Substitutions in a nanobody against a GNAT family protein

The target is a GNAT family protein from Micrococcaceae: MEVLHAATRHVFTSMQQVDRFEGQTREDNIAMRRTFLKCGWVKEAHYREGWPVEGGEPLASVAYAILRRDWETGRTTTFVWEDLVL

The starting nanobody, numbered sequentially along its chain, is: QVQLQESGGGLEQAGDSLRLSCAASGLTDGISIMGWFRQAPGKEREFVAYIIDSDGDEYYTNSVKGRFTISRDNAKNTVYLQMNSLKPEDTAVYYCARLELRLVGSRVRPEFYWGQGTQVTVSS

Co-folded model of the target and the binder:
């Protein structure tokens, strides 16, 4: 938690070319997902069967990111999860 | 291929001191954060301390503030945890951890690496 928060600060203050800091975790890694959220990261993707599991059914990978603009402003750039209806 | 090797664990009496070492190899250029986590019997792994390689900033969990000190020797790629005023509650397996920040274009991805752990036992 504090480590990811410190890493986020460092990335945006020391790596000026970087516009997004992103990570993925397995869908059942609740602790890591909560850590992303507590650090202000936003869930952006759910990759069905995106995480192979040796000897078992694959699990989803979930992706989180924080944007430079949101980190600098303290706001959250929003998006709409609902997709086009066919 | 980041590899982390802890050393320095052992049996101590309450009030004594112990110094853990974590030597890192296989490192990449760039920004990293190194730290220590611990896992007591029957408990979840918990954060202890970290240090940011680029500026040396240190952070500690509340239960070890004032007693534990994290430091580094960049020439040896080694991070230390000086544990003073040990308490029986400090008994745990201590794991070295490293977070590397991977730059891909205009994006950064975190990668976590763990050591095998070293046992610290504090008797009253």
């Amino acid at each position: 938690m504090e480590v990811l928060h410190a890493a986020t600060r460092h990335v945006f203050t020391s790596m000026q070319q970087v516009d997004r800091f992103e990570g993925q975790t397995r869908e059942d890694n609740i602790a890591m997902r909560r850590t992303f959220l507590k650090c202000g990261w936003v869930k952006e993707a759910h990759y069905r069967e995106g995480w192979p599991v040796e000897g078992g059914e694959p699990l989803a990978s979930v992706a989180y990111a924080i944007l430079r603009r949101d980190w600098e402003t303290g706001r959250t750039t929003t998006f709409v999860w609902e997709d086009l209806v066919l | 291929q980041v590899q982390l090797q802890e050393s320095g664990g052992g049996l101590e009496q309450a009030g004594d001191s112990l110094r853990l070492s974590c030597a890192a190899s296989g490192l990449t250029d760039g920004i990293s954060i190194m730290g220590w986590f611990r896992q007591a019997p029957g408990k979840e792994r918990e954060f202890v301390a970290y240090i940011i390689d680029s500026d040396g900033d240190e952070y500690y969990t509340n239960s070890v503030k004032g007693r534990f000190t994290i430091s580094r020797d960049n020439a040896k790629n080694t991070v230390y945890l000086q544990m003073n005023s040990l308490k029986p509650e400090d008994t745990a397996v201590y794991y070295c951890a490293r977070l590397e920040l991977r730059l891909v274009g205009s994006r950064v991805r975190p990668e976590f690496y763990w050591g095998q752990g070293t046992q610290v036992t504090v008797s009253s």

All structures and binding changes described here are computational predictions, not experimental observations.

The first variant, Leu103→Pro in the nanobody's CDR3, is predicted to improve binding. Proline keeps the leucine's contact with target Met15, while binder Leu101 gains target Val11 and binder Val108 loses Met15. With so even an exchange, the benefit may come from proline stiffening the loop. This variant becomes the incumbent, the best design so far and the basis for further substitutions.

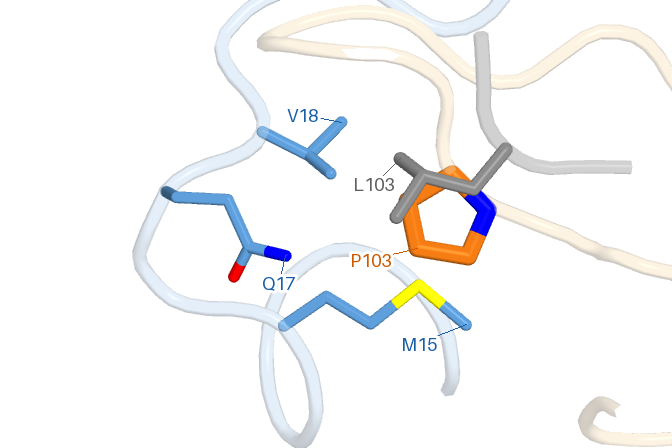
Leu103→Pro near target Met15, Gln17 and Val18, with the old side chain gray, the new one orange and target residues blue. These views use one predicted model apiece and draw its polar contacts as dashes; some don't hold up in repeat predictions, and the text doesn't count them.

Ile33→Phe + Val108→Leu is predicted to be severely damaging. In the incumbent, Ile33 of CDR1 rests on target Ala7, and Val108 of CDR3 sits among target Val11, Val18 and Phe21 while its backbone hydrogen-bonds to Arg20 and Glu22. The variant cannot be placed reliably. Both replacements are larger, so crowding is plausible, but either could be responsible.

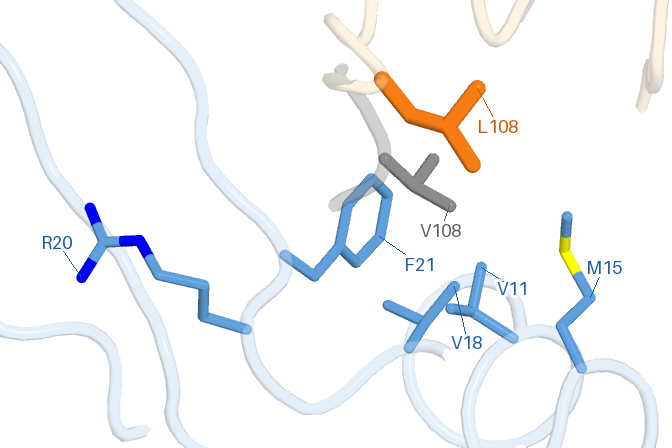
Val108→Leu with target Val11, Met15, Val18, Arg20 and Phe21.

With Arg107→Tyr, predicted affinity is lower. This CDR3 arginine lies across target Arg20 and Glu22, forming a salt bridge with the latter. Tyrosine retains only Arg20, and the binder's framework Phe47 also loses target Val3. The positive charge facing Glu22 probably matters, and the incumbent keeps it.

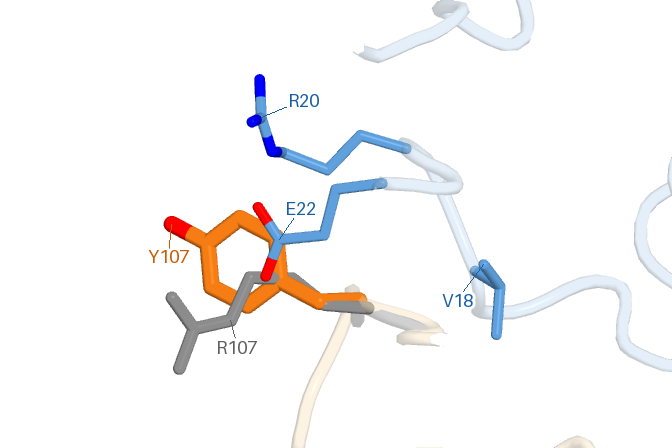
Arg107→Tyr with target Val18, Arg20 and Glu22.

Ser106→Glu is less likely to bind, by the model. The serine, also in CDR3, makes backbone hydrogen bonds to target Asp19 and Arg20. The variant has no dependable pose to inspect, but a carboxylate beside Asp19 could well be repelled.

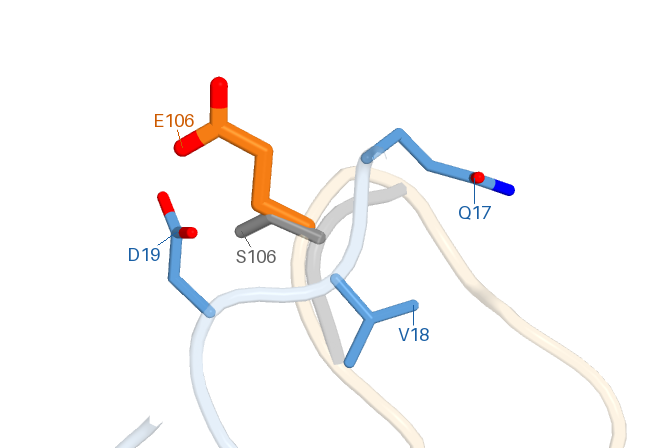
Ser106→Glu beside target Gln17, Val18 and Asp19.

Leu99→Asp + Ser106→Asp + Arg109→Ala, all in CDR3, is predicted to impair binding. Position 99 loses its light contact with target Val3 and Ala7, and Ala109 only grazes target Glu22, where arginine made a salt bridge. Asp106 preserves the backbone bonds but brings its negative charge close to target Asp19. A new salt bridge from binder Asp57 to target Arg9 does not appear to compensate. Repulsion at 106 would fit the glutamate result, although the three effects cannot be separated.

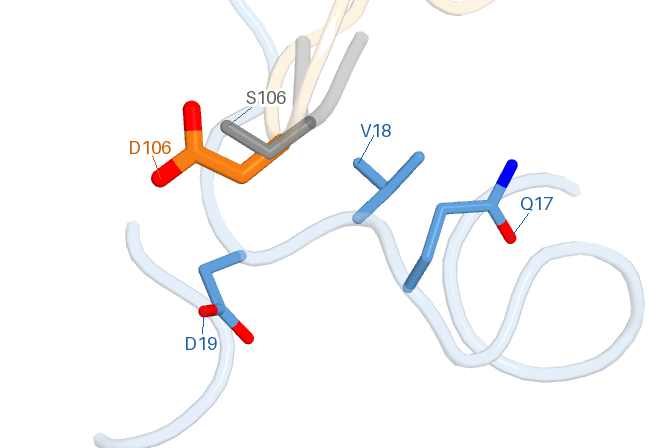
Ser106→Asp beside target Gln17, Val18 and Asp19.

The model finds Pro103→Tyr strongly deleterious. Proline lay against target Met15, and with tyrosine no convincing complex forms. Since both leucine and proline were accommodated, the aromatic ring may simply be too bulky here. The incumbent stands.

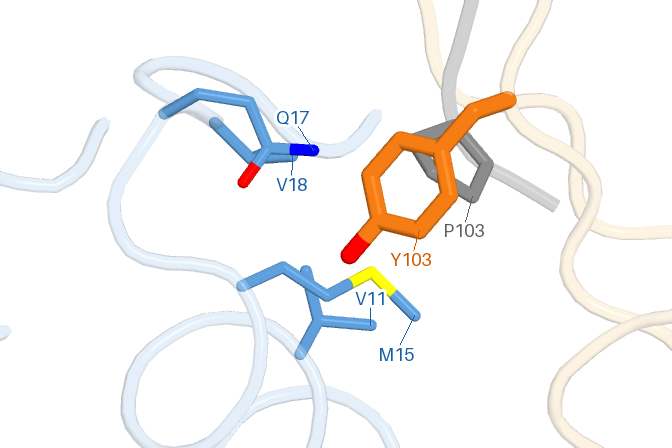
Pro103→Tyr, laid onto the earlier design's pose, with target Val11, Met15, Gln17 and Val18.

For Val104→Pro + Ser106→Arg, predicted affinity is much lower. Val104 had no persistent target contact, whereas Ser106 was backbone-bonded to target Asp19 and Arg20. The variant's placement is uncertain, so contacts offer no explanation. A second proline directly after Pro103 might distort CDR3, but this pair does not isolate that effect.

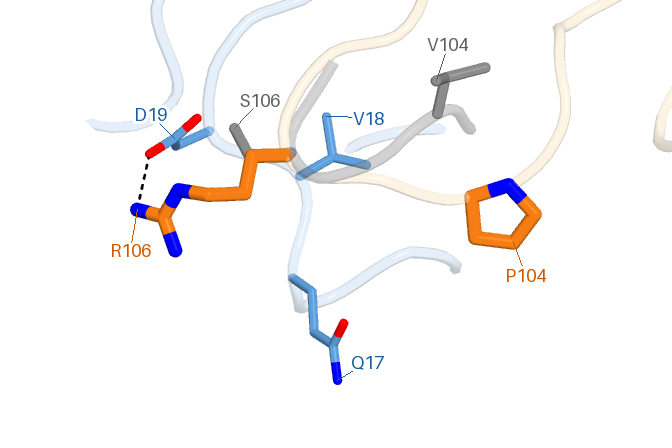
Val104→Pro + Ser106→Arg near target Gln17, Val18 and Asp19.

Ile33→Leu + Tyr50→Leu is predicted to be neutral. Leu33 meets target Ala7 as isoleucine did. In CDR2, Leu50 holds target Val3 but gives up Ala6, which binder Tyr59 picks up. Aliphatic side chains seem adequate against this nonpolar helical surface, but with no gain the pair is not carried forward.

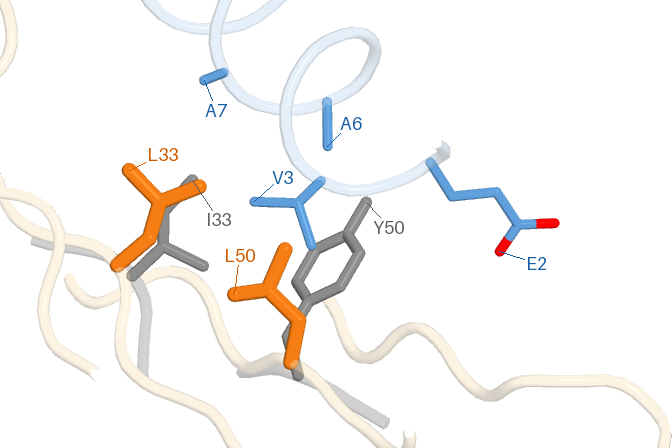
Ile33→Leu + Tyr50→Leu against target Glu2, Val3, Ala6 and Ala7.

Pro110→Leu, in CDR3, is predicted to be highly advantageous. Proline touched only target Phe21, whereas leucine also reaches Trp41 and adds a backbone hydrogen bond to Glu22. Proline lacks an amide hydrogen, so replacing it plausibly extends the pairing with the target strand while filling a hydrophobic recess. Elsewhere, binder Leu99 settles onto target Val3 and Pro103 leaves Met15. This is the new incumbent.

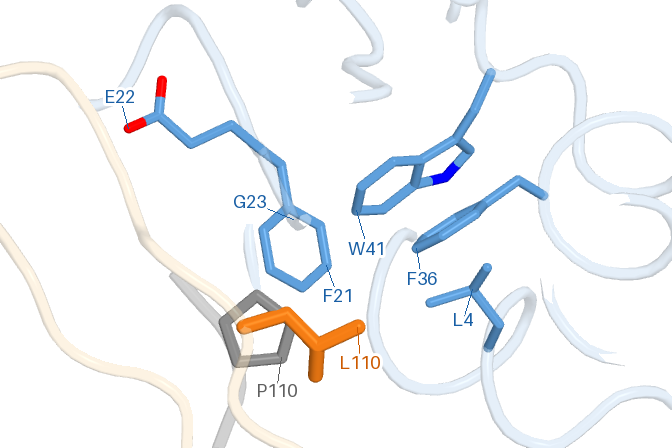
Pro110→Leu among target Leu4, Phe21, Glu22, Gly23, Phe36 and Trp41.

Tyr50→Leu + Arg109→Lys leaves predicted affinity about the same. Leu50 covers target Val3 and Ala6 as tyrosine did. Lys109 lies against target Glu22 like the arginine, which makes no salt bridge in the current incumbent. The contacts are conserved, and neither substitution is adopted.

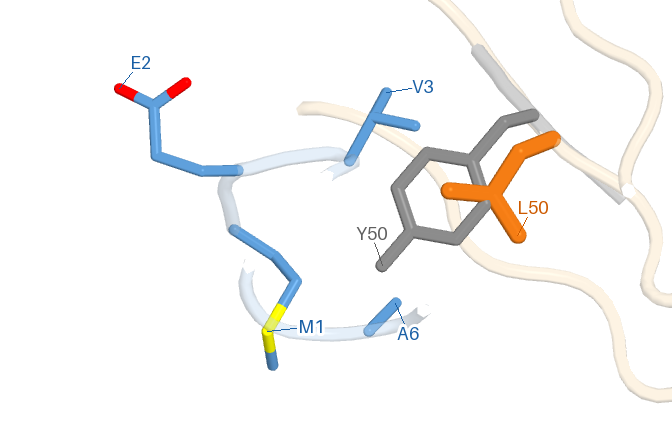
Tyr50→Leu with target Met1, Glu2, Val3 and Ala6.

Ser106→Arg + Phe112→Ile is predicted to be beneficial and becomes the incumbent. Arg106 loses the backbone bond to target Arg20 but keeps the one to Asp19, adding a salt bridge to Asp19 and a hydrogen bond to the Gln17 backbone. Ile112, late in CDR3, contacts target Met32 as phenylalanine did. Charge complementarity is an attractive explanation, given the acidic variants at 106, though Ile112 may contribute. The result also points to Pro104 as the likelier problem in the earlier arginine variant.

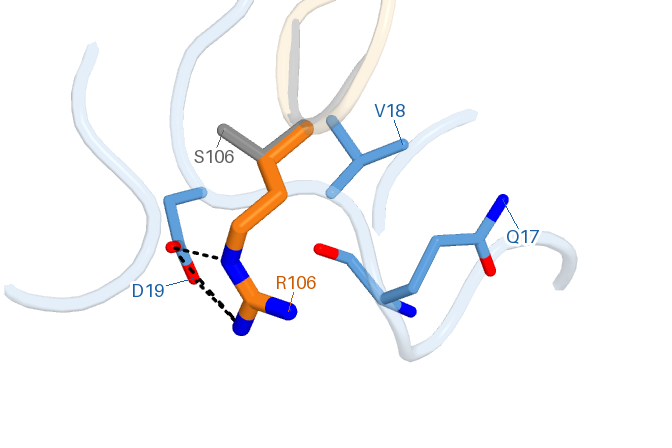
Ser106→Arg beside target Gln17, Val18 and Asp19.

Gly30→Ser + Ile112→Val is predicted to be tolerated, without benefit. Position 30 in CDR1 makes no lasting target contact either way. The shorter Val112 only brushes target Met32, while binder Arg109 regains its salt bridge to Glu22. These changes may offset each other or both be minor, and the incumbent stays.

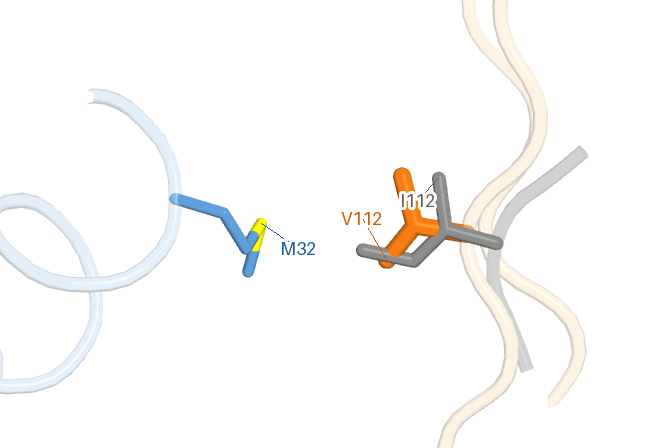
Ile112→Val beside target Met32.

Leu110→Gln makes the nanobody far less likely to bind, by the model. Glutamine keeps target Phe21 and the backbone bond to Glu22, but touches Gly23 instead of Trp41, and binder Ile112 loses target Met32. Contacts gained elsewhere, including binder Ile52 on target His10, do not rescue it. Because the backbone bond survives, I infer that the hydrophobic side chain matters in its own right, with a polar amide ill suited to these aromatic neighbors.

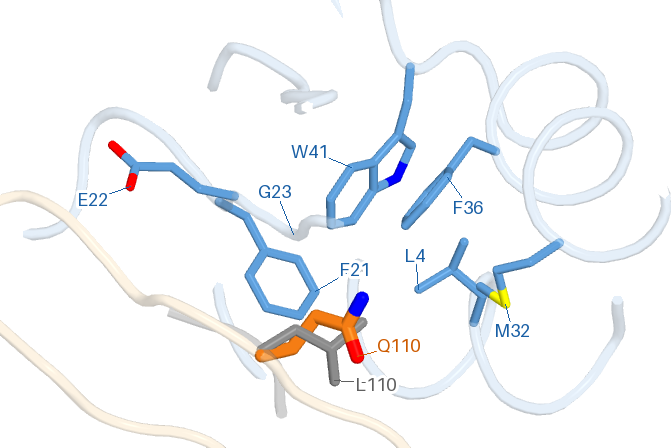
Leu110→Gln among target Leu4, Phe21, Glu22, Gly23, Met32, Phe36 and Trp41.

Predicted affinity is lower for Leu101→Tyr. This CDR3 leucine contacted only target Phe21 in the incumbent, while tyrosine also reaches Ala7, His10 and Val11 and hydrogen-bonds to His10. Binder Ile52 gains His10, and Arg109 loses target Glu22. The richer contacts do not explain the decline, though the ring might strain the neighboring loop. Leucine is retained.

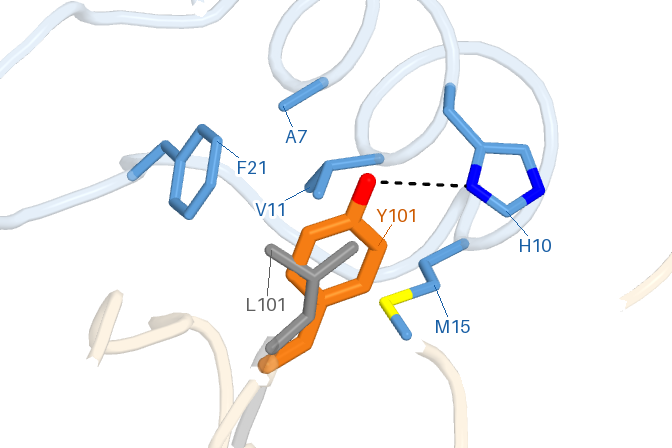
Leu101→Tyr with target Ala7, His10, Val11, Met15 and Phe21.

Ile33→Met + Tyr50→Glu + Leu110→Lys is predicted to impair binding severely. The original residues covered target Ala7, Val3 with Ala6, and Phe21 with Trp41, respectively, and the variant yields no trustworthy pose. Putting charges against two nonpolar patches is a likely cause, but no single substitution can be blamed.

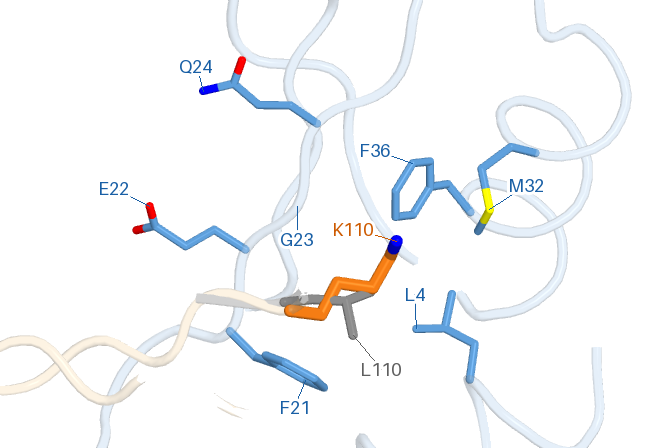
Leu110→Lys among target Leu4, Phe21, Glu22, Gly23, Gln24, Met32 and Phe36.

Predicted affinity is higher with Gly30→Ser + Ser54→Asp + Arg109→Val, and all three are carried forward. In CDR2, Asp54 keeps the serine's hydrogen bond to target His10 and also nestles against that residue, as binder Ile52 now does. Val109 maintains contact with target Glu22 without a charge, and Ser30 makes no steady contact. A closer fit around His10 may help, as may valine's preference for an extended backbone, but the credit belongs to the combination.

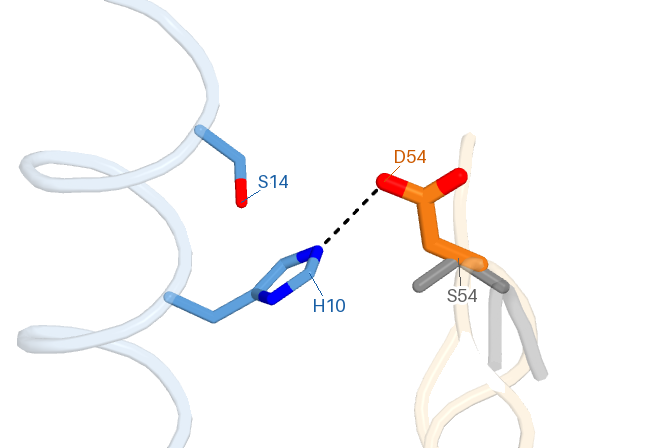
Ser54→Asp with target His10 and Ser14.

Tyr50→Trp + Arg106→His + Leu110→Asn is predicted to be very damaging. Trp50 keeps target Val3 but not Ala6, and His106 regains the backbone bond to target Arg20 but forfeits the Asp19 salt bridge. Asn110 adds a hydrogen bond to the target's Glu22 backbone yet loses Trp41. Binder Leu99 and Ile112 also leave target Val3 and Met32. The pattern resembles glutamine at 110, though the other substitutions may share the cost.

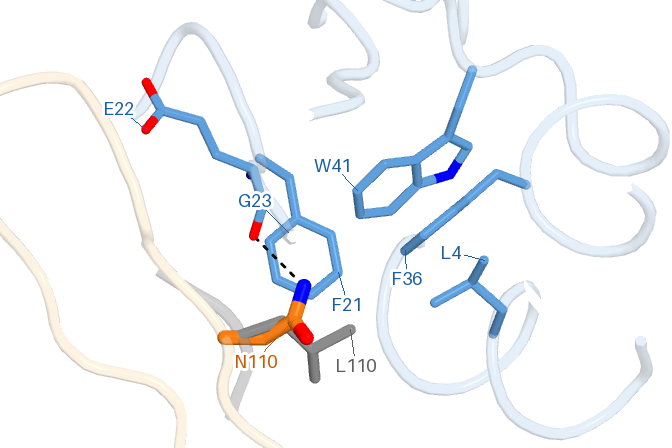
Leu110→Asn among target Leu4, Phe21, Glu22, Gly23, Phe36 and Trp41.

Arg106→Gln + Leu110→Gly is predicted to be deleterious. Gln106 bonds through its backbone to target Asp19 and Arg20 but makes no salt bridge. Gly110 preserves the backbone bond to target Glu22 while abandoning Phe21 and Trp41, and binder Leu99, Val109 and Ile112 lose their target contacts. Backbone pairing alone seems unable to replace the two side chains.

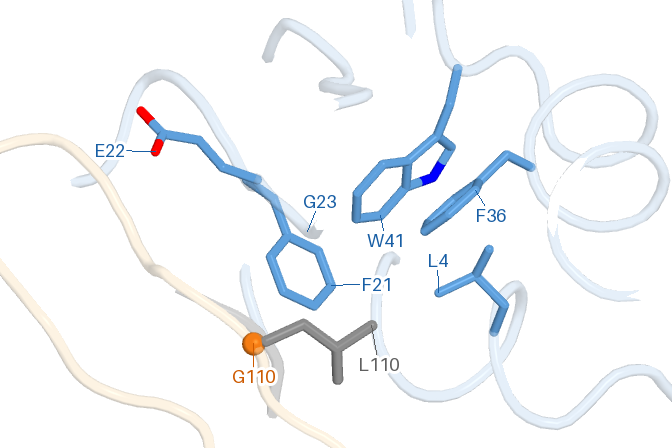
Leu110→Gly among target Leu4, Phe21, Glu22, Gly23, Phe36 and Trp41.

The best design overall is therefore the standing incumbent, Gly30→Ser + Ser54→Asp + Leu103→Pro + Ser106→Arg + Arg109→Val + Pro110→Leu + Phe112→Ile. Its interface is confidently modelled, and its predicted affinity is far higher than that of the starting nanobody.

Its sequence is: QVQLQESGGGLEQAGDSLRLSCAASGLTDSISIMGWFRQAPGKEREFVAYIIDDDGDEYYTNSVKGRFTISRDNAKNTVYLQMNSLKPEDTAVYYCARLELRPVGRRVVLEIYWGQGTQVTVSS

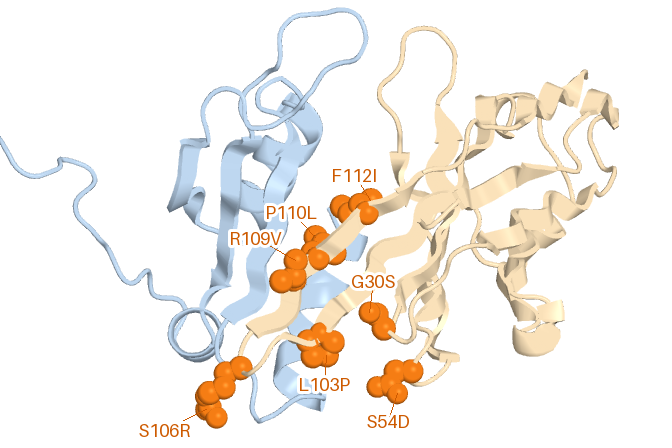
The final complex, with the target pale blue, the binder pale orange and side chains that differ from the start as orange spheres.

The predictions favor a binder whose CDR3 runs along target residues Asp19 to Glu22, held by backbone hydrogen bonds from positions 106, 108 and 110. The clearest preference is at 110, where leucine provides both a free backbone amide and a hydrophobic side chain for target Phe21 and Trp41. Arginine is favored at 107, facing Glu22, and probably at 106, facing Asp19, whereas 109 needs no charge. Compact nonpolar residues suit the rest of the loop: proline at 103, leucine at 101 and valine at 108 near target Val11 and Phe21, and isoleucine at 112 against Met32.

Against the target's helical Val3, Ala6 and Ala7, the model accepts isoleucine or leucine at 33 and tyrosine or leucine at 50, while Asp54 and Ile52 fit around target His10. It disfavors polar residues or proline at 110, acidic residues at 106, and tyrosine at 101, 103 or 107. Larger residues at 33 and 108 and proline at 104 also look risky, though they appear only in combinations.